User: The target is bacterial NADH dehydrogenase, and the binder is a nanobody. Each chain is numbered sequentially from its first residue.

Target sequence: MSSRFAFLSEAGMDRSSLIKGLQLVQKKEGFISDEAISAVAGHFAMSEAEVEGVVSFYAQFKRNKPGKYQLSVCDGTACHIKGSSLIQEWISMELGIRPGETDTDALFSLETVACLGCCSLAPVMSINGKVFGKLDRKGTIKILKDYRKNG

Starting binder, the first parent sequence: QVQLVESGGGSVQPGGSLRLSCVVSGYSISYARLGWFRQVPGKGLEWVSGINNIRGGIYYADSVKGRFTISQDNAKNTVYLQMNSLKPEDTAMYYCAATIWDYSRGKDIIYWGKGTQVTVSS

A model of the two together, with the target as the first chain:
Amino acid sequence: MSSRFAFLSEAGMDRSSLIKGLQLVQKKEGFISDEAISAVAGHFAMSEAEVEGVVSFYAQFKRNKPGKYQLSVCDGTACHIKGSSLIQEWISMELGIRPGETDTDALFSLETVACLGCCSLAPVMSINGKVFGKLDRKGTIKILKDYRKNG
Amino acid sequence: QVQLVESGGGSVQPGGSLRLSCVVSGYSISYARLGWFRQVPGKGLEWVSGINNIRGGIYYADSVKGRFTISQDNAKNTVYLQMNSLKPEDTAMYYCAATIWDYSRGKDIIYWGKGTQVTVSS
């Protein structure tokens, strides 16, 4: 909390600058860590619970660092969907995250993209660029569990 | 189309209570990050309270903690703010807001209501 967060002074000391302070943390560290919550709370003289509440509302603030494996799913806007919304739901339920989030172990990050370029293989997802097509629920979960085992 | 409509504002004396309601249409609040904000004319927007239905958690600004209670009714797709022990400094326009994943744009979007006025005065 010491010198690591000294840059918070650039946002000012007034609580009206809370969002600016959080944006600096997000830019500098890529996410809002537990230590950052404490540092921001101390800096602006507010409770950690209030800082957490603000962070929790704004999607731009990520509570977890980017994951080792980047999952991308087609959201269906570009390539007429054959179950793409179901794939996203299965992934979200298995990992406990929504698009734009990273799981608590920082293993998986989930994003949606307009098109993966593989419409004939739908439902499709990508993990670090590797494409998996014609997915069903069982196959999707198995792939995620296999990646989870390899850490 | 996502819409948020607040109601329940009005004038009360200090120590009084009001219950704000926010009816959401076009999206299930069960999958949203929900919030109440307030603004005094000429001042910045202040976050008051929120529910994160994605990660869990209910949060309050320090200035309202213990006096305000946020809640939701998923069957009515409605968010509430019960405001007790109201003070003159709670006077503001109150806005309901939701951060919702917009599938067509592929990102989170904040949707705002038009606001409901709360006035606390002797």

The structures and binding effects discussed here are all computed; plausible as they may be, none has been measured. True or false: combining the mutations N52R (CDR2) and S104I (CDR3) would boost the binder's affinity for the target.

Expert: False; affinity is predicted to go down, by a wide margin. In the parent sequence, N52 hydrogen-bonds to the target's S56, both its side chain and its backbone, while S104 has no steady contact. The model cannot place the new design reliably, so the replacement contacts are unknown. One plausible cost is putting a long, charged arginine where a compact polar side chain fitted. The parent sequence stays.

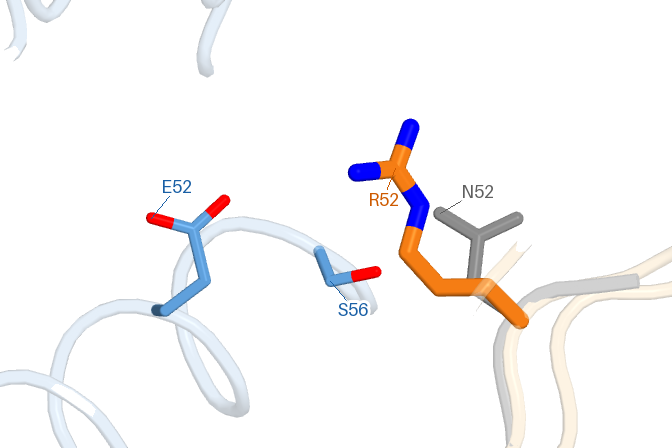
Close-up of N52R laid onto the parent's pose, with the old side chain gray, the new one orange and target residues E52 and S56 blue. Throughout, dashed lines are the polar contacts of just the one model drawn; only those that persist from model to model count as bonds in the text.

User: Would you be able to tell me whether L34V (CDR1), A98I and D108W (both CDR3) together damage the interface between this binder and the target?

Expert: Yes, binding likely suffers, according to the predictions. L34 and A98 only graze the target's F57, whereas D108 packs against its A59. No trustworthy placement emerges for the new side chains. Tryptophan is far bulkier than aspartate, so D108W may crowd the spot beside A59, but the three mutations are not separated. None is carried forward.

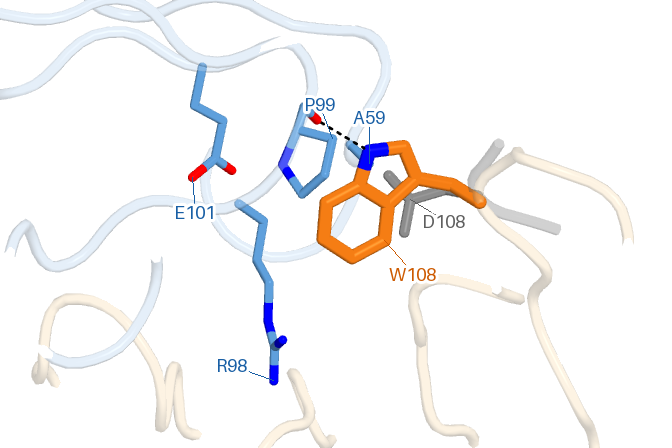
Close-up of D108W, with target residues A59, R98, P99 and E101 drawn.

User: Is the design with R55D (CDR2), T99W and Y103R (both CDR3) going to bind the target worse?

Expert: Yes, worse, by prediction. The side chains of R55 and T99 hydrogen-bond to the target's backbone, at T102 and F57 respectively, and Y103 lightly touches D75, T77 and Q88. The modelled pose is too uncertain to show what replaces them. R55D swaps a long positive side chain for a short negative one, which may forfeit the T102 bond; the other two changes could contribute equally. The parent sequence is unchanged.

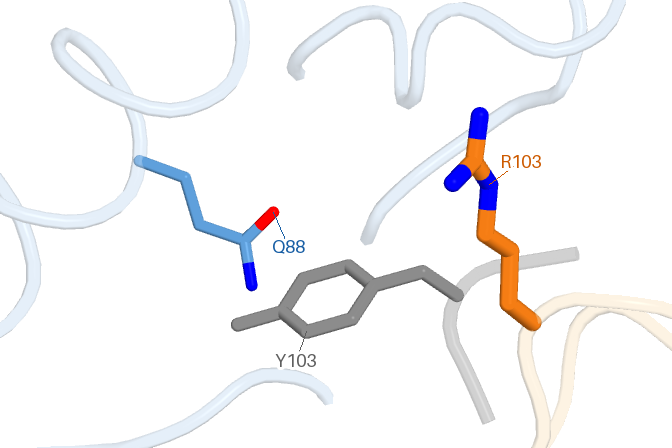
Close-up of Y103R laid onto the parent's pose, with target residue Q88 drawn.

User: Does pairing R33I (CDR1) with I110W (CDR3) weaken the interaction between the binder and the target?

Expert: Yes, it is predicted to weaken the interaction severely. Both residues sit on the same target patch: R33 packs on F57 and A59, and I110 on F57 and Y58. With both replaced, the model finds no dependable arrangement. Isoleucine lacks arginine's charge and polar reach, and tryptophan is much larger than isoleucine, so either could upset this patch. Both mutations are dropped.

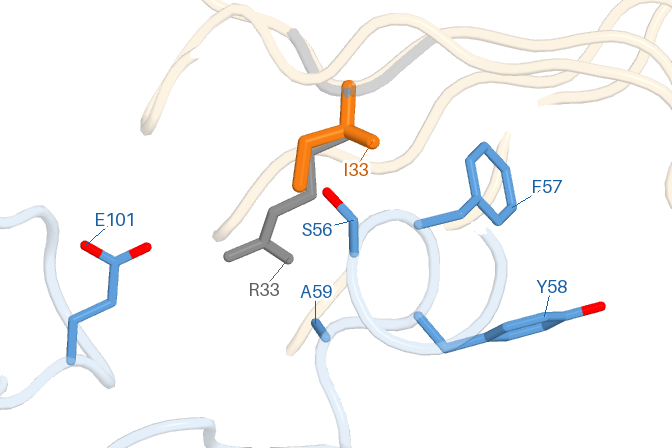
Close-up of R33I laid onto the parent's pose, with target residues S56, F57, Y58, A59 and E101 drawn.

User: True or false: R55N, Y59T (both CDR2) and Y103T (CDR3) would boost the binder's affinity for the target.

Expert: False; affinity is expected to fall sharply. R55 holds the backbone of the target's T102 through a hydrogen bond, Y59 packs on E52, G53 and S56, and Y103 makes only light contacts. Where the substitutes go is unclear from the model. Threonine has no aromatic ring, so Y59T probably gives up packing surface, though its share of the loss cannot be isolated. The parent sequence stays.

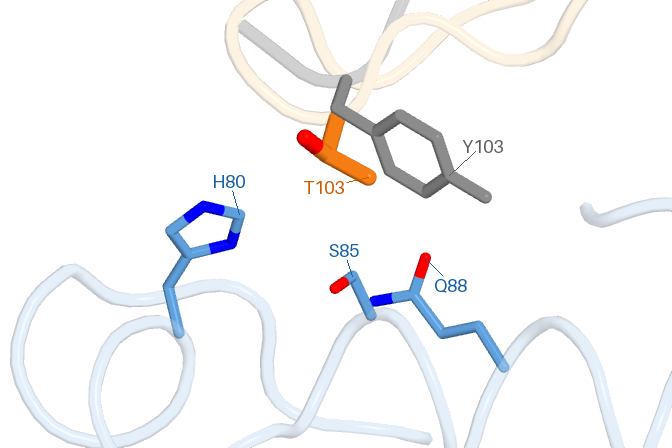
Close-up of Y103T, with target residues H80, S85 and Q88 drawn.

User: Would you be able to tell me whether G35D (CDR1) with Y103N (CDR3) damages the interface?

Expert: Yes, binding likely suffers, and the predicted drop is large. G35 lies close to the target's F57 with only slight contact, and Y103 brushes D75, T77 and Q88. The new pose is unresolved. G35D puts a negative charge near an aromatic residue where there was no side chain at all, a likely source of trouble, but Y103N changed alongside it. Neither is kept.

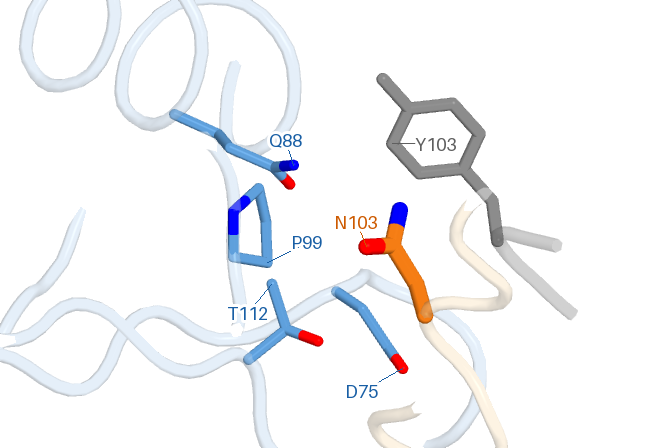
Close-up of Y103N laid onto the parent's pose, with target residues D75, Q88, P99 and T112 drawn.

User: Is the Y31R, L34Q variant, with both mutations in CDR1, going to bind the target worse?

Expert: No, about equally, the predictions say. Y31 starts with a faint contact to the target's R98; R31 has no steady one, perhaps because two positive charges repel. Q34 keeps L34's light touch on F57. Little contact was at stake, which fits the level result. With no gain, the parent sequence remains as it was.

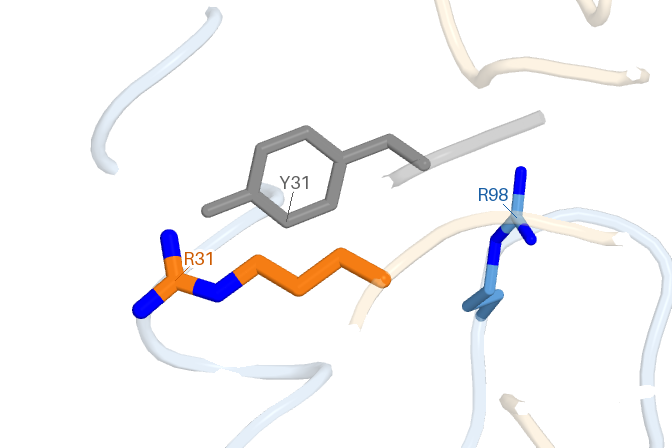
Close-up of Y31R, with target residue R98 drawn.

User: Does T99Q with W101Y, both in CDR3, weaken the interaction between the binder and the target?

Expert: No, the interaction is predicted to tighten. T99 hydrogen-bonds to the backbone of the target's F57; Q99 instead bonds to the backbone of A59 and packs on Y58 and A59. Meanwhile W101's packing on P99 and T112 shrinks to a light touch on T112 from Y101. Glutamine's longer polar side chain may explain the added contacts at 99, but the pair was tested together. Both mutations enter the new parent sequence.

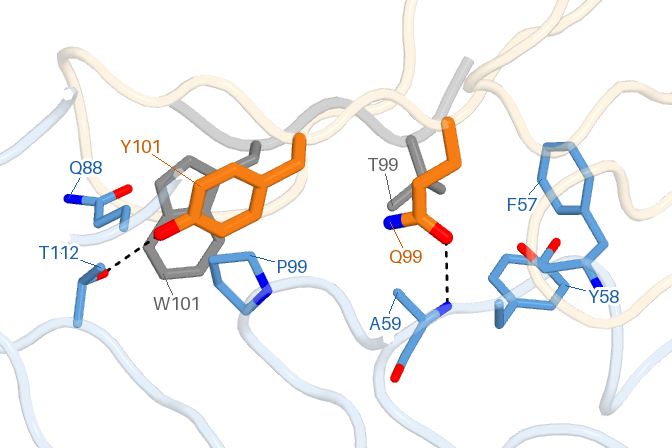
Close-up of T99Q and W101Y, with target residues F57, Y58, A59, Q88, P99 and T112 drawn.

User: True or false: starting from that new parent, Q99V, Y103V and I110T, all in CDR3, would boost affinity.

Expert: False; affinity is predicted to go down heavily. V99 packs on the target's F57 but loses Q99's bond to the A59 backbone and its packing on Y58 and A59. T110 drops I110's packing on F57 and Y58, and R33 loses a hydrogen bond to the S56 backbone. Position 103 has no steady contact before or after. Losing polar contact at 99 and nonpolar surface at 110 probably both hurt. The parent sequence stands.

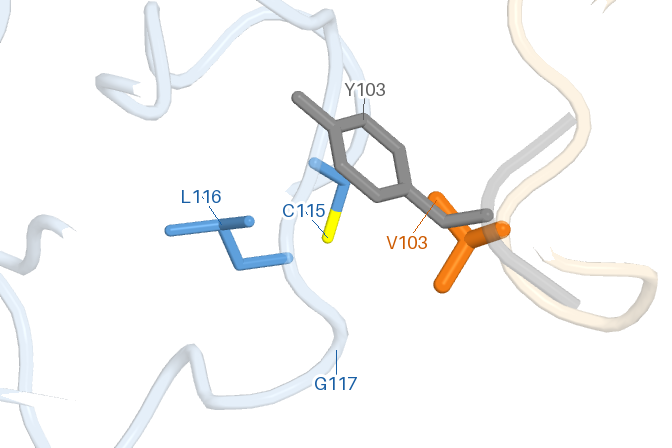
Close-up of Y103V, with the old binder laid onto the new pose and target residues C115, L116 and G117 drawn.

User: Would you be able to tell me whether I100G, Y103M and K107R, again all in CDR3, damage the interface?

Expert: No, the change likely benefits binding, as modelled. None of the three original residues has a steady contact. M103 now packs on the target's C115 and V124, G100 grazes A114, and R107 remains without contact. The whole pose shifts: Y27 packs on A114, Y31 on D75, and Q99 trades Y58 for F57. Methionine's nonpolar side chain suits C115 and V124, but the shift prevents assigning credit. All three mutations join the parent sequence.

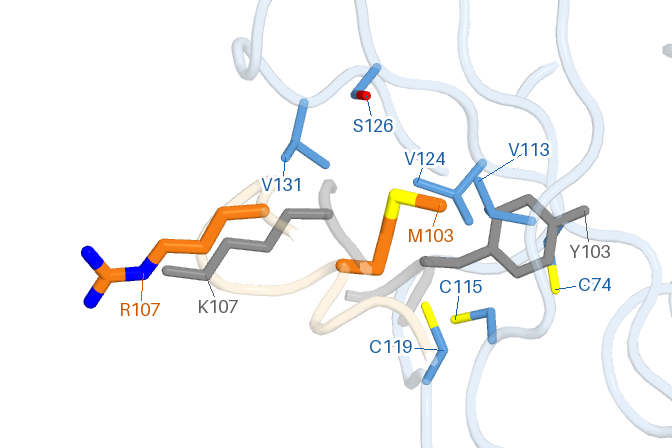
Close-up of Y103M and K107R, with the old binder laid onto the new pose and target residues C74, V113, C115, C119, V124, S126 and V131 drawn.

User: Is the design with Y27V, L34R (both CDR1) and I110V (CDR3) going to bind the target worse?

Expert: Yes, worse, on the computed ranking. Y27 packs on the target's A114 and L116, while V27 only skims A78 and C115. R34 still just touches F57, V110 keeps the packing on F57 and Y58, and Y101 gains packing on S126. The likeliest weak point is V27, which loses packing and, being nonpolar, offers no hydrogen bond in return. The parent sequence is retained.

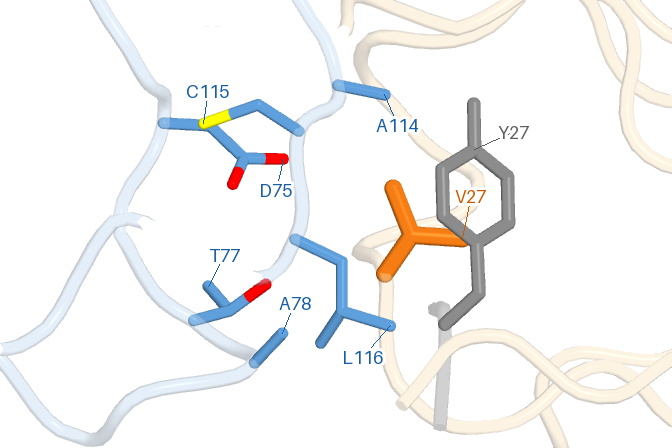
Close-up of Y27V, with target residues D75, T77, A78, A114, C115 and L116 drawn.

User: Does the combination of N52V (CDR2), A97W and A98S (both CDR3) weaken the interaction?

Expert: Yes, a large weakening is predicted. N52 makes its two hydrogen bonds to the target's S56, A97 packs on F57, and A98 lightly touches F57. The variant's own contacts cannot be read with confidence. Tryptophan is much bulkier than the alanine it replaces against F57, so A97W may force the loop away, though the other changes may matter too. Nothing is carried forward.

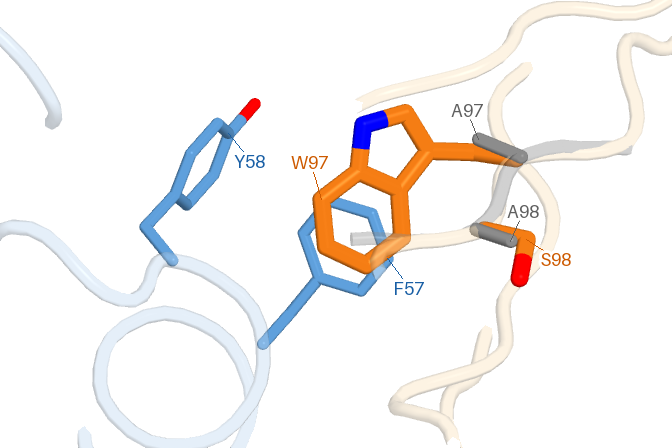
Close-up of A97W and A98S laid onto the parent's pose, with target residues F57 and Y58 drawn.

User: True or false: Y27S, S28T (both CDR1) and N52G (CDR2) would boost the binder's affinity for the target.

Expert: True, affinity is predicted to go up. S27 keeps packing on the target's L116, loses A114, and gains a hydrogen bond to the G117 backbone. T28 touches T77 and now L116, both lightly. G52 gives up both bonds to S56, so those bonds seem dispensable in this combination. A small polar side chain at 27 may suit the exposed backbone, but the three mutations arrive together. All become part of the parent sequence.

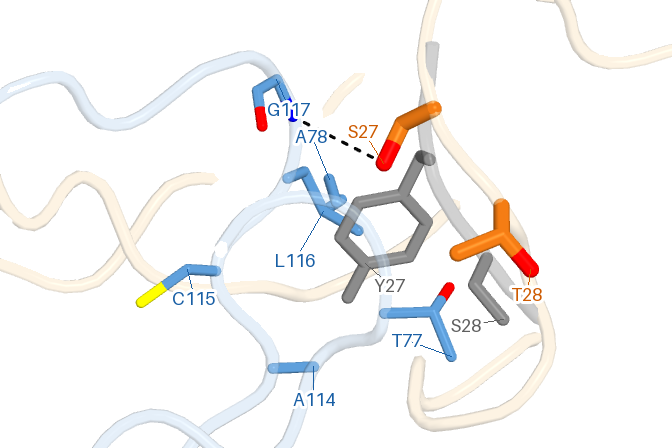
Close-up of Y27S and S28T, with target residues T77, A78, A114, C115, L116 and G117 drawn.

User: Would you be able to tell me whether I54Y, Y59M (both CDR2) and A98N (CDR3) damage the interface?

Expert: Yes, binding likely suffers, with a large predicted loss. M59 keeps Y59's packing on the target's E52 and G53 but loses S56, which N53 picks up. Y54 and N98 make only light contacts, as their predecessors did. Elsewhere, S27 loses L116, Y31 loses D75, and R33 loses its bond to the S56 backbone. Methionine cannot replace tyrosine's aromatic ring, one possible factor. The parent sequence holds.

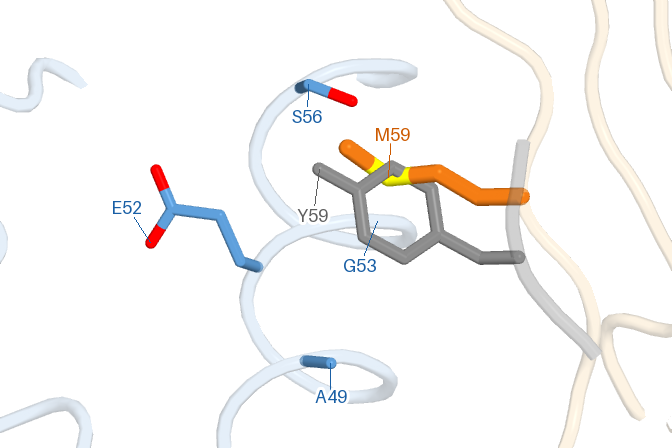
Close-up of Y59M, with target residues A49, E52, G53 and S56 drawn.

User: Is the R55K (CDR2), Q99T and Y111H (both CDR3) variant going to bind the target worse?

Expert: Yes, much worse, by prediction. R55 packs on the target's R63, but K55 has no steady contact. T99 bonds to the F57 backbone and packs on F57, losing Q99's hold on A59; H111 reduces Y111's packing on L116 to a touch. Y31, R33 and Y59 each lose a contact as well. Threonine's shorter side chain probably accounts for the loss at A59, not necessarily the whole decline. These mutations are discarded.

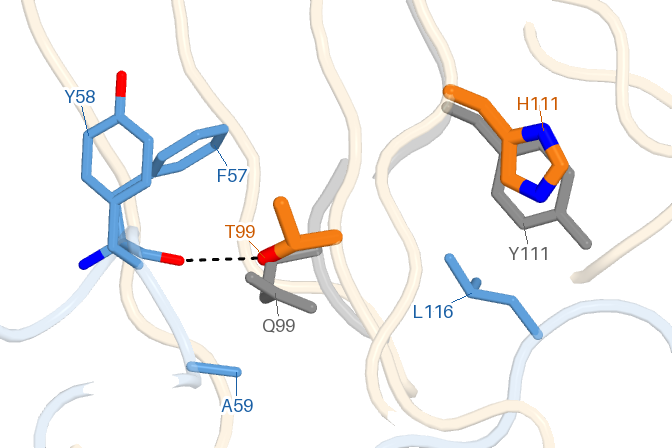
Close-up of Q99T and Y111H, with target residues F57, Y58, A59 and L116 drawn.

User: Does A97F with Y101R and Y111D, all in CDR3, weaken the interaction between the binder and the target?

Expert: Yes, it is predicted to weaken the interaction greatly. A97 packs on the target's F57 and Y111 on L116. Y101 packs on V113 and C115, its side chain hydrogen-bonds to S126, and its backbone pairs with the backbone of A114 and L116. The altered loop has no settled position in the model. Placing charges at 101 and 111, against largely nonpolar neighbors, is a likely problem, as is added bulk at 97. The parent sequence stays.

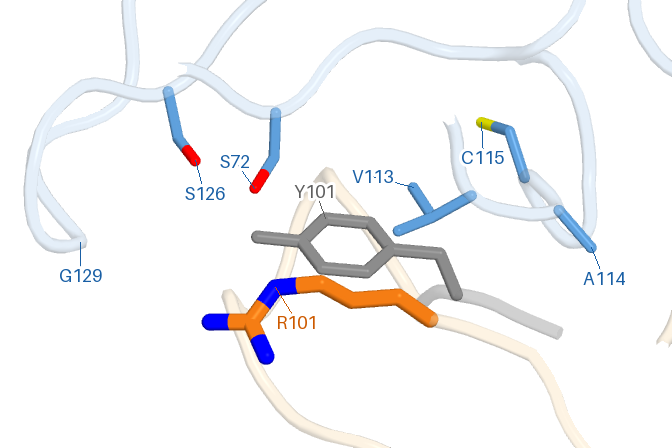
Close-up of Y101R, with target residues S72, V113, A114, C115, S126 and G129 drawn.

User: True or false: G35T (CDR1) and A98Q (CDR3) would boost affinity.

Expert: False; affinity is expected to drop a long way. G35 and A98 both lie lightly against the target's F57, and A98 also touches L116. The model offers no firm pose for the variant. Both mutations add size at places occupied by very small residues, so crowding is a reasonable guess, but not a demonstrated cause. Neither is adopted.

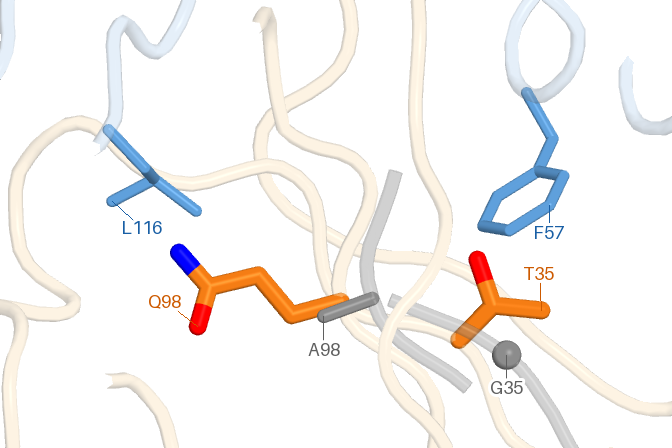
Close-up of G35T and A98Q, with target residues F57 and L116 drawn.

User: Would you be able to tell me whether S27T (CDR1) with I110V (CDR3) damages the interface?

Expert: Yes, binding likely suffers, on the model's ranking. T27 still packs on the target's L116 but loses S27's bond to the G117 backbone. V110 keeps F57 and loses Y58, Y59 lets go of S56, and I54 gains packing on A114. Valine's smaller side chain may explain the lost contact with Y58; the two mutations' effects remain entangled. The parent sequence is kept.

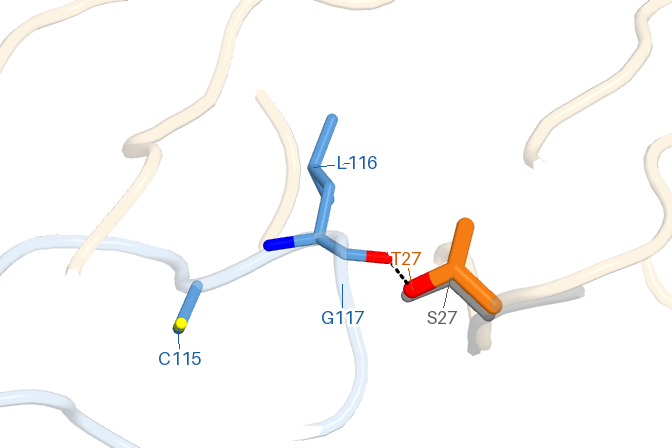
Close-up of S27T, with target residues C115, L116 and G117 drawn.

User: Which sequence is the overall best, and what does this target want from a binder?

Expert: The best is the parent sequence carrying T99Q, W101Y, I100G, Y103M, K107R, Y27S, S28T and N52G. It is predicted to bind far better than the starting design.

Final binder sequence: QVQLVESGGGSVQPGGSLRLSCVVSGSTISYARLGWFRQVPGKGLEWVSGIGNIRGGIYYADSVKGRFTISQDNAKNTVYLQMNSLKPEDTAMYYCAAQGYDMSRGRDIIYWGKGTQVTVSS

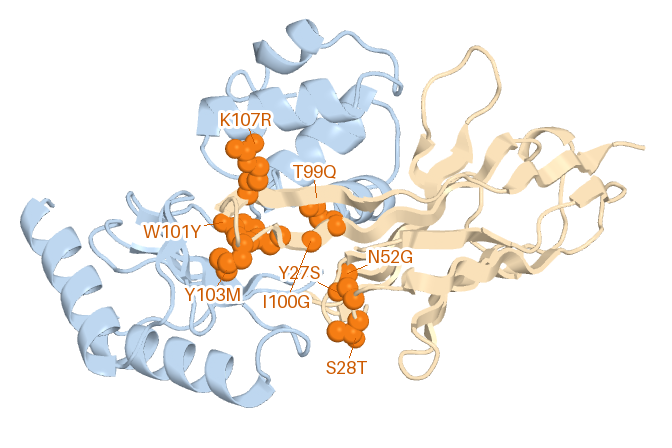
The whole final complex, with the target pale blue, the binder pale orange and the side chains that differ from the start shown as orange spheres.

The predictions favor covering the target's F57, Y58 and A59 with a mix of side chains. I110 supplies nonpolar packing, R33 adds hydrogen bonds to the S56 and Y58 backbone, and Q99 reaches the A59 backbone. Small residues look safest at 35, 97 and 98, where every larger replacement sat in a losing design.

Along the target's residues 113 to 117, they favor aromatic Y101 and Y111, with small, polar S27 bonding to G117. M103 provides nonpolar contact with C115, C119 and V124. At the edge, Y59 packs on E52, G53 and S56, D62 hydrogen-bonds to S47, and R55 packs on R63; no replacement tried at 55 or 59 helped.

What to avoid is charge at 101 or 111, bulk at 97, and trimming or enlarging I110. Position 52 tolerates glycine in a winning combination, but arginine and valine there appeared only in losing ones. Since most mutations were tested in groups, these are leanings for individual positions, not proven rules.